The target was a single-stranded DNA-binding protein from the PVC group of bacteria: MASFNRVILMGNLTRDPDVRATGTTGMKVARLGIAVNERRKDRNGQIQDFPVFIDVDAWDKLAELCGQYLSKGRSILVEGRLQMDTWEKDGVRHQKLKVRASTIKFLPQGDRLNGGAPRQTAAESELGAAIAAPGAPAEPLENDPDNLPF

The starting binder was a nanobody, numbered sequentially like the target: QVKLEESGGGLVQAGGSLRLSCAASERTDDTSSMAWFRQAPGAEREFVAVIPGLGGSTYYADSVKGRFTISRDNAKVTVYLQMNNLKREDTAVYFCAVALDGGDPDRLSDYDYWGQGTQVTVSS

Predicted starting complex, target first:
Amino acid sequence: MASFNRVILMGNLTRDPDVRATGTTGMKVARLGIAVNERRKDRNGQIQDFPVFIDVDAWDKLAELCGQYLSKGRSILVEGRLQMDTWEKDGVRHQKLKVRASTIKFLPQGDRLNGGAPRQTAAESELGAAIAAPGAPAEPLENDPDNLPF
Amino acid sequence: QVKLEESGGGLVQAGGSLRLSCAASERTDDTSSMAWFRQAPGAEREFVAVIPGLGGSTYYADSVKGRFTISRDNAKVTVYLQMNNLKREDTAVYFCAVALDGGDPDRLSDYDYWGQGTQVTVSS
């Protein structure tokens, strides 16, 4: 039957955006790494962070905005869809999920808004100050064959 | 679901001009890119031109730069391809496509909706 593919994530950049031009058309693409944390108590009652690390691709105008206004630690709200990259290296097939962003909202730095406040769209946002994200290196996309410069 | 209908194809002499239209069944979002591809007999479908969402710049395949112009109406319901100085190698079925979230212009799988195609034949 019909399928449905939508994802909404809020998290912090684990690194500065990586913005490049594609070799075929020169269109800009930005790779973002974000961490989405869940704070939970462990067996000993200690609060621990349980992060999920997700790569996000943004294209053209959105990519330019990400490179201009985002840096490591910034908080963002992303809506998009999952996309699977597949490649082979030394006879081994690799797969990696990423998000292809539809919209990105740049969230305010250092001042958490109360619930119920509407969030601005990425195209209309003023940048807020970065909120520090849990540090983990983003995994690079290995051997994306012909279309991405990474 | 968006339906796309191409029109304006036909037979034209080399050196001539033709204007293709692609009507969408409903308005696309501001983030959507609209593009033209083409497929000659026995060949793979190839990128021709794209007009990105969010006011981005147009992009063209090297083989058509300076001869073809992509444009879009204010309501974002119709995209056009003006083809000037047509050559025999431009003979193909031309397809309109929409990518809802942008994407790599050359990657066919990044386009979400496709038209049925319109035949363009350039005679010598």
């Amino acid at each position: 039957m019909a399928s449905f593919n939508r994802v909404i994530l809020m998290g912090n950049l684990t690194r500065d955006p990586d913005v490049r031009a594609t070799g075929t058309t020169g269109m800009k693409v930005a790779r973002l790494g974000i961490a989405v944390n869940e704070r939970r108590k462990d067996r000993n009652g200690q609060i621990q962070d349980f992060p999920v690390f997700i790569d996000v691709d943004a294209w053209d105008k959105l990519a330019e905005l990400c490179g201009q206004y985002l840096s490591k630690g910034r908080s963002i709200l992303v809506e998009g869809r999952l996309q699977m990259d597949t490649w082979e290296k030394d006879g081994v097939r690799h797969q990696k999920l990423k998000v292809r962003a539809s919209t990105i909202k740049f969230l305010p730095q250092g001042d958490r808004l109360n619930g119920g406040a509407p969030r601005q769209t990425a195209a209309e946002s003023e940048l807020g100050a970065a909120i520090a994200a849990p540090g983990a290196p983003a995994e690079p996309l290995e051997n994306d064959p012909d279309n991405l410069p990474f | 679901q968006v339906k796309l209908e191409e029109s304006g194809g036909g037979l034209v002499q080399a050196g001539g001009s033709l204007r293709l239209s692609c009507a969408a069944s409903e308005r696309t979002d501001d983030t959507s890119s609209m593009a033209w591809f083409r497929q000659a007999p026995g060949a793979e479908r190839e990128f021709v031109a794209v007009i990105p969402g969010l006011g981005g710049s147009t992009y063209y395949a090297d083989s058509v730069k300076g001869r073809f112009t992509i444009s879009r109406d204010n309501a974002k319901v119709t995209v056009y391809l003006q083809m000037n100085n047509l050559k025999r190698e431009d003979t193909a079925v031309y397809f309109c496509a929409v990518a809802l979230d942008g994407g790599d212009p050359d990657r066919l799988s990044d386009y979400d909706y496709w038209g049925q195609g319109t035949q363009v034949t350039v005679s010598s």

The site combined target loop residues (Arg6, Thr24, Thr25, Asp60) with strands carrying Met27, Trp59, Arg81, Gln83 and Arg100. An acidic CDR3 faced the arginines, while CDR2 lay near Asp60. Every structure and binding effect here came from computation, and none was measured. Each variant was compared with the baseline, the best design up to that point.

## Variant 1: Tyr59Met

With Tyr59Met in CDR2, predicted affinity fell. The tyrosine had rested against the target's Thr25 and Met27 and hydrogen-bonded to its Asp60. The variant could not be docked reliably, plausibly because methionine offers neither a flat ring nor a hydroxyl.

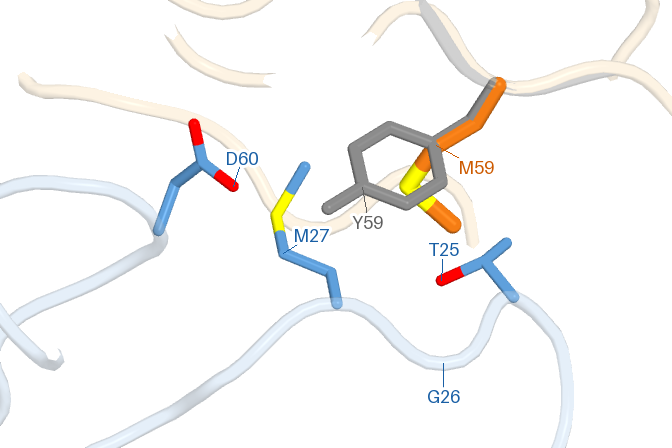
Tyr59Met on the earlier pose near target Thr25, Met27 and Asp60, with the old side chain gray, the new one orange and target residues blue. In every panel, a dashed line is a polar contact in that particular model; the text goes by what most predictions agree on, which may be fewer bonds.

## Variant 2: Tyr59Met and Asp101Leu

Under Tyr59Met plus Asp101Leu, computed affinity went down, and the binding geometry was uncertain. Asp101 in CDR3 had formed salt bridges with the target's Arg6 and Arg81 and a hydrogen bond to its Ser102. Leucine can do neither, but since Tyr59Met was unfavorable alone, the leucine's share was unclear.

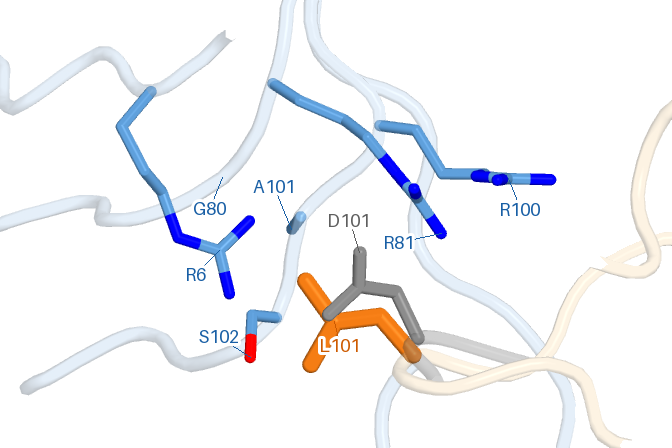
Asp101Leu on the earlier pose, near target Arg6, Arg81 and Ser102.

## Variant 3: Asp110Glu

Asp110Glu was predicted to undermine the interaction. This CDR3 aspartate had hydrogen-bonded to the target's Gln83 and held its Arg100 through both a salt bridge and a backbone hydrogen bond. Glutamate kept the charge, yet no dependable complex emerged, suggesting that side-chain length mattered.

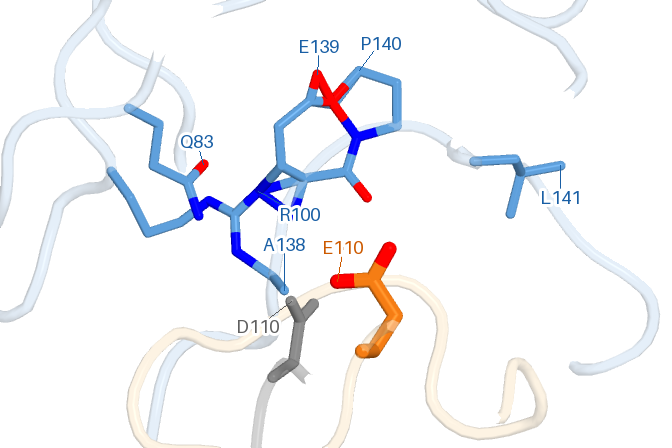
Asp110Glu beside target Gln83 and Arg100.

## Variant 4: Asp101Gly and Asp106Glu

Modelled binding of the Asp101Gly, Asp106Glu variant was weaker than the baseline's. Glycine removed the carboxylate that had paired with the target's Arg6 and Arg81, while glutamate lengthened a CDR3 side chain that had hydrogen-bonded to its Thr24. With no trustworthy structure, this variant alone could not separate the two effects.

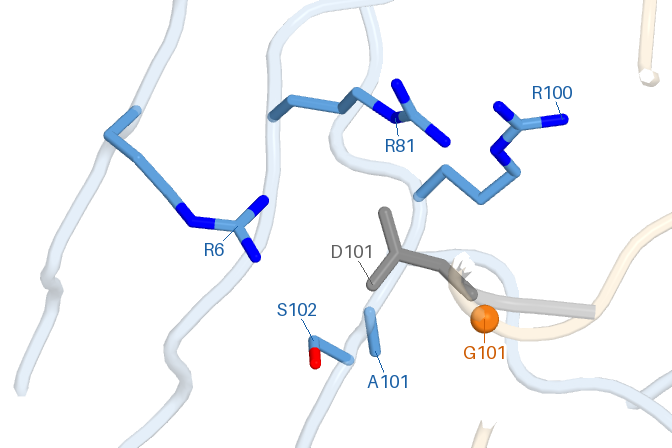
Asp101Gly on the earlier pose, near target Arg6, Arg81 and Arg100.

## Variant 5: Tyr59Gln

Tyr59Gln was expected to leave the nanobody less able to bind, and its placement was unresolved. Glutamine can donate a hydrogen bond, as tyrosine had to the target's Asp60, but it has no ring to lay against Thr25 and Met27. Together with the methionine result, this suggested that the position needed tyrosine's combination of shape and polarity.

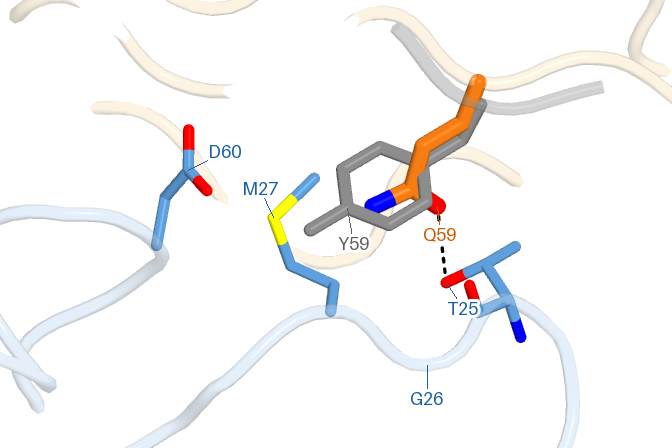
Tyr59Gln near target Thr25, Met27 and Asp60.

## Variant 6: Asp106Glu

Versus the baseline, Asp106Glu alone was predicted to be a much stronger binder. Aspartate had only hydrogen-bonded to the target's Thr24. Glutamate kept that bond, reached the backbone of Thr24 and Thr25, and nestled against both residues. The extra reach apparently outweighed the loss of salt bridges from binder Arg107 to target Asp85 and from binder Asp112 to target Arg100.

This also pointed to Asp101Gly as the liability in variant 4. Asp106Glu was carried forward.

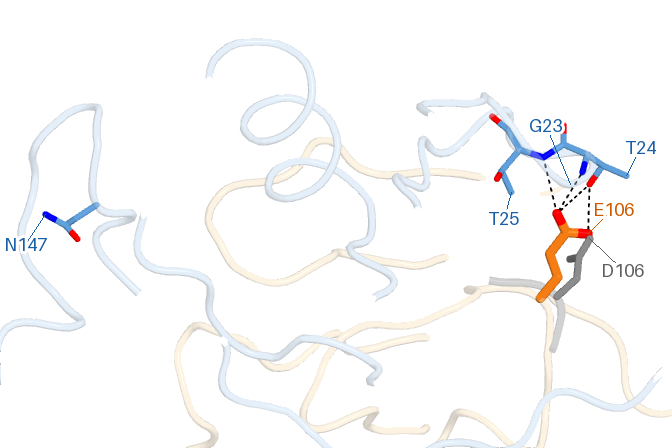
Asp106Glu beside target Thr24 and Thr25.

## Variant 7: Pro52Thr

With Pro52Thr in CDR2, predicted affinity rose. Proline had touched the target's Met27 and Asp60. Threonine gave up Met27 but stayed against Asp60 and hydrogen-bonded to it, which proline cannot do. A small donor seemed to suit this carboxylate, even though binder Glu106 lost its bond to the backbone of target Thr24. Thr52 joined the baseline.

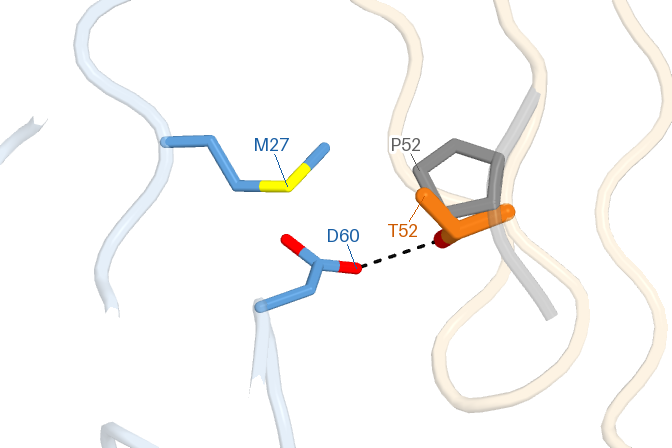
Pro52Thr near target Met27 and Asp60.

## Variant 8: Gly103Arg and Asp104Phe

Under Gly103Arg and Asp104Phe, both in CDR3, computed affinity dropped sharply. Gly103 had only grazed the target's Met27, Trp59 and Arg100, and Asp104 had leaned on Trp59. The variant had no reliable docking position. Two bulky side chains may have crowded the loop, but neither could be singled out here.

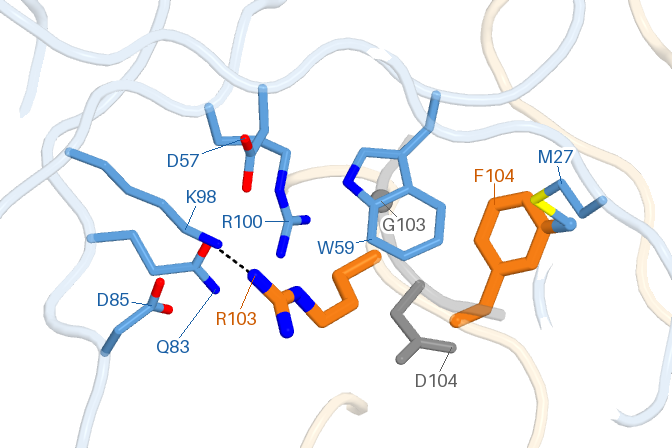
Gly103Arg and Asp104Phe near target Met27, Trp59 and Arg100.

## Variant 9: Gly53Phe and Gly102Arg

Gly53Phe together with Gly102Arg was predicted to reinforce the interaction. Position 53 in CDR2 made no consistent target contact before or after. In CDR3, Gly102 had just brushed the target's Arg100, whereas arginine lay against its Trp59, a pairing that can benefit from cation–π attraction. The binder also shifted, bringing its Pro105 against target Thr25.

Arginine offered the more visible explanation, but phenylalanine could have acted through loop shape, and neither was tested alone. Both were kept.

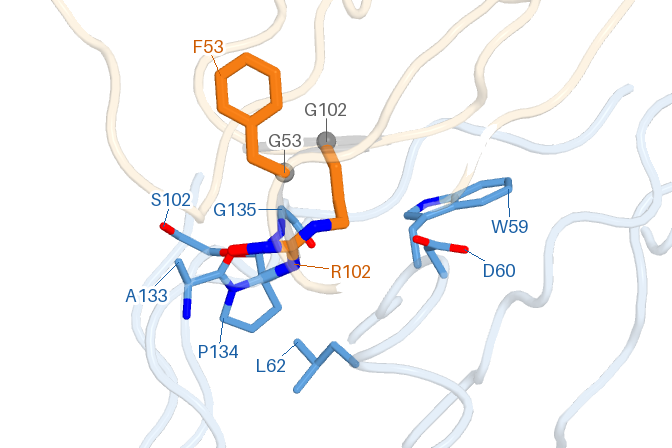
Gly102Arg and Gly53Phe, with the old binder laid onto the new pose, near target Trp59, Asp60 and Leu62.

## Variant 10: Glu106Gln

The Glu106Gln variant's modelled binding was weaker than the baseline's. Glutamine retained the hydrogen bond to the target's Thr24 but lost the snug fit against Thr24 and Thr25, and the binder moved. Since aspartate had the charge and glutamine the length, this position seemed to favor having both.

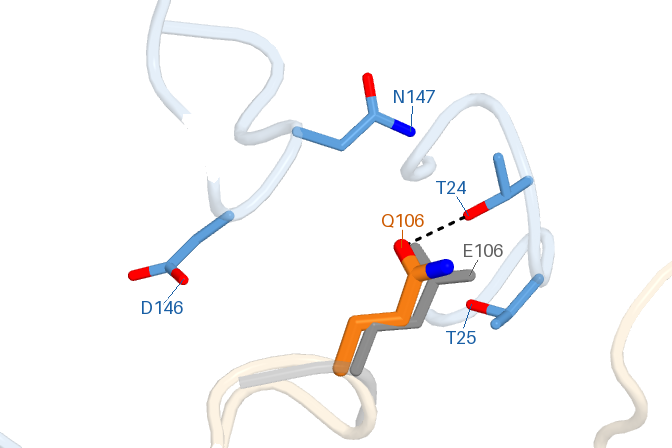
Glu106Gln beside target Thr24 and Thr25.

## Variant 11: Asp110Glu

On the updated baseline, Asp110Glu was again expected to leave the nanobody less able to bind. Glutamate preserved the hydrogen bond to the target's Gln83 and the salt bridge to its Arg100, but the binder's backbone bond to Arg100 disappeared. In the shifted complex, binder Asp101 gained a salt bridge to Arg100 while Thr52 fitted less closely against target Asp60. The shorter acid probably held the loop at a better distance.

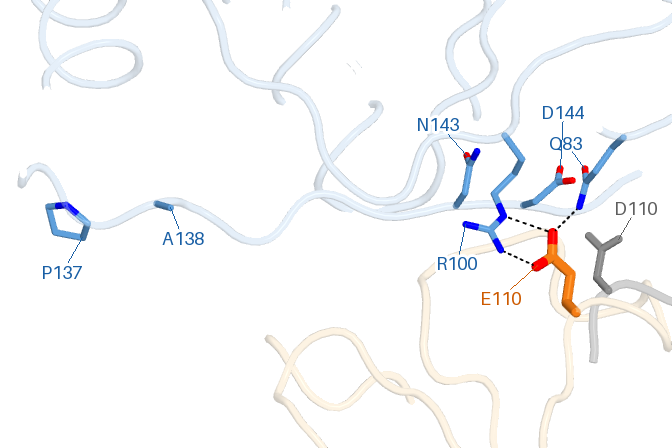
Asp110Glu with target Gln83 and Arg100.

## Variant 12: Gly103Ser

Against the baseline, Gly103Ser was predicted to be a far weaker binder. Where glycine had skimmed the surface, serine pressed against the target's Arg100 and hydrogen-bonded to it. However, the binder repositioned and its Arg102 left target Trp59. Even a small side chain may have disturbed a loop shape that depended on glycine.

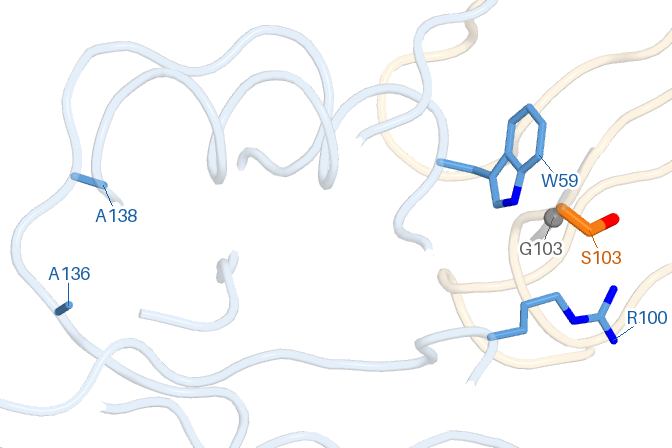
Gly103Ser near target Trp59 and Arg100.

## Variant 13: Pro105Tyr

With Pro105Tyr in CDR3, predicted affinity fell steeply. Proline had fitted against the target's Thr25, Met27 and Trp59, and tyrosine kept only Met27. As the complex rearranged, binder Thr52 lost target Asp60 and binder Arg102 lost Trp59.

New contacts from Arg102 to the target's Leu62 and Arg100, and from Glu106 to the backbone of its Thr25, did not compensate. The compact, rigid proline likely both filled this spot and positioned its neighbors.

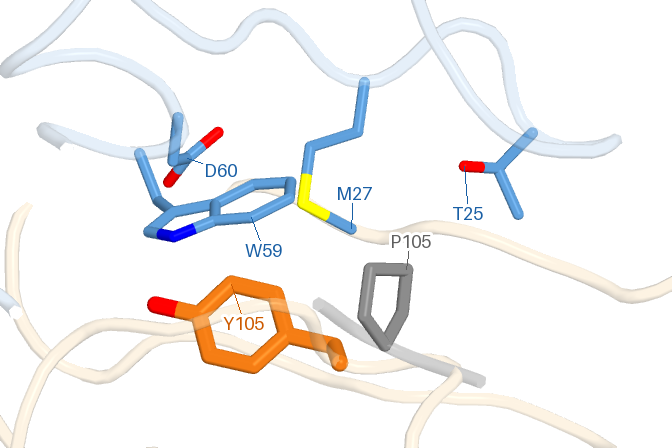
Pro105Tyr near target Thr25, Met27 and Trp59.

## Variant 14: Gly103Arg

Under Gly103Arg alone, computed affinity went down heavily, and no credible binding arrangement was found. A long, positive side chain had replaced a glycine lying close to the target's Met27, Trp59 and Arg100. Charge repulsion was possible, but neutral serine had also fared badly, so limited room or a need for glycine's backbone freedom fitted the results better.

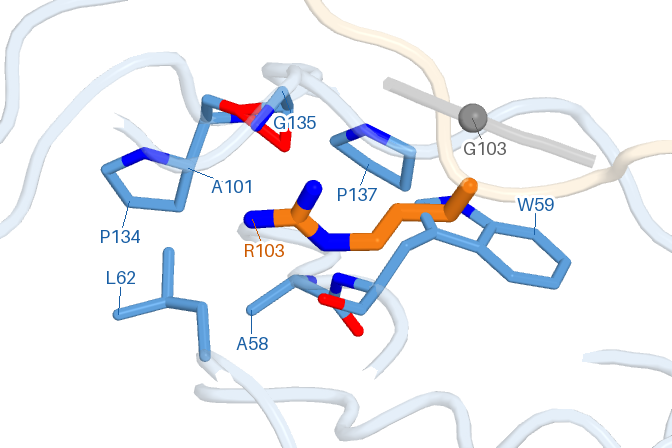
Gly103Arg on the earlier pose, near target Trp59 and Leu62.

## Variant 15: Asp104Ile

Asp104Ile was predicted to undermine the interaction severely, leaving the binder's position uncertain. The aspartate's only contact had been with the target's Trp59, which might seem to invite a hydrophobic replacement, so the contacts did not explain the result. Aspartate may have supported a turn that branched isoleucine could not.

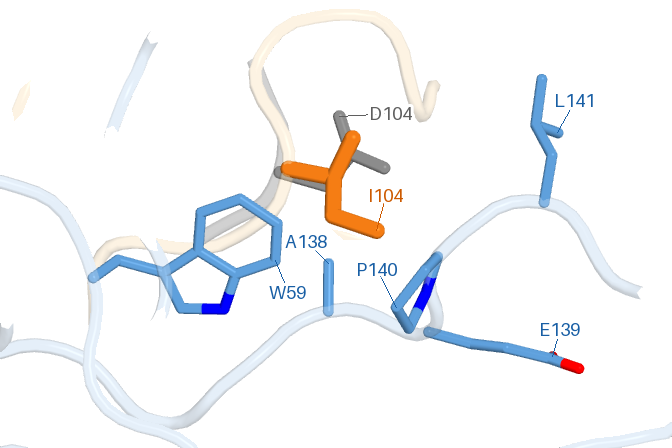
Asp104Ile beside target Trp59.

## The resulting design and what the target wants

The best design was variant 9, carrying Pro52Thr, Gly53Phe, Gly102Arg and Asp106Glu: QVKLEESGGGLVQAGGSLRLSCAASERTDDTSSMAWFRQAPGAEREFVAVITFLGGSTYYADSVKGRFTISRDNAKVTVYLQMNNLKREDTAVYFCAVALDRGDPERLSDYDYWGQGTQVTVSS

Its interface was modelled with confidence, and its predicted binding was far stronger than the starting nanobody's.

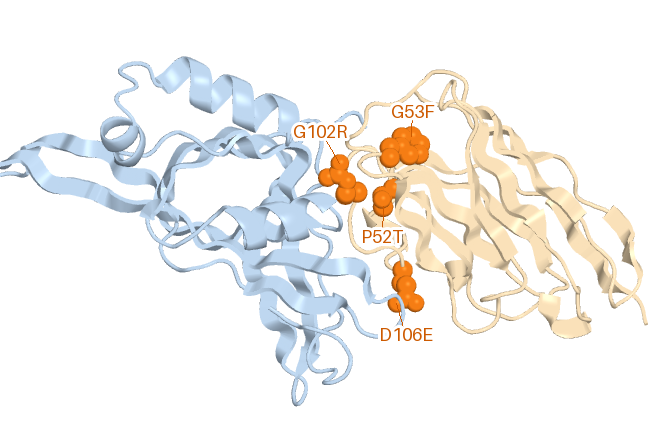
The final complex, with the target pale blue, the binder pale orange and side chains that differ from the start shown as orange spheres.

The predictions favored acids facing the target's arginines: binder Asp101 against Arg6 and Arg81, Asp110 against Arg100 and Gln83, and the untested Asp112 against Arg81. Acid length depended on the site, with aspartate preferred at binder position 110 and glutamate at 106, where it reached the target's Thr24 and Thr25.

Around the target's Asp60, they favored hydrogen-bond donors, with a small threonine at binder position 52 and tyrosine at 59, whose ring also covered target Thr25 and Met27. The target's Trp59 was met by binder Arg102, Asp104 and Pro105, although arginine's benefit was seen only alongside Phe53.

The changes to avoid, by these predictions, were removing the binder's charge at 101 or 106, replacing Tyr59 with a flexible side chain, lengthening Asp110 and, above all, disturbing Gly103, Asp104 and Pro105. Every substitution tried in that stretch came with a large predicted loss, even when it created new contacts.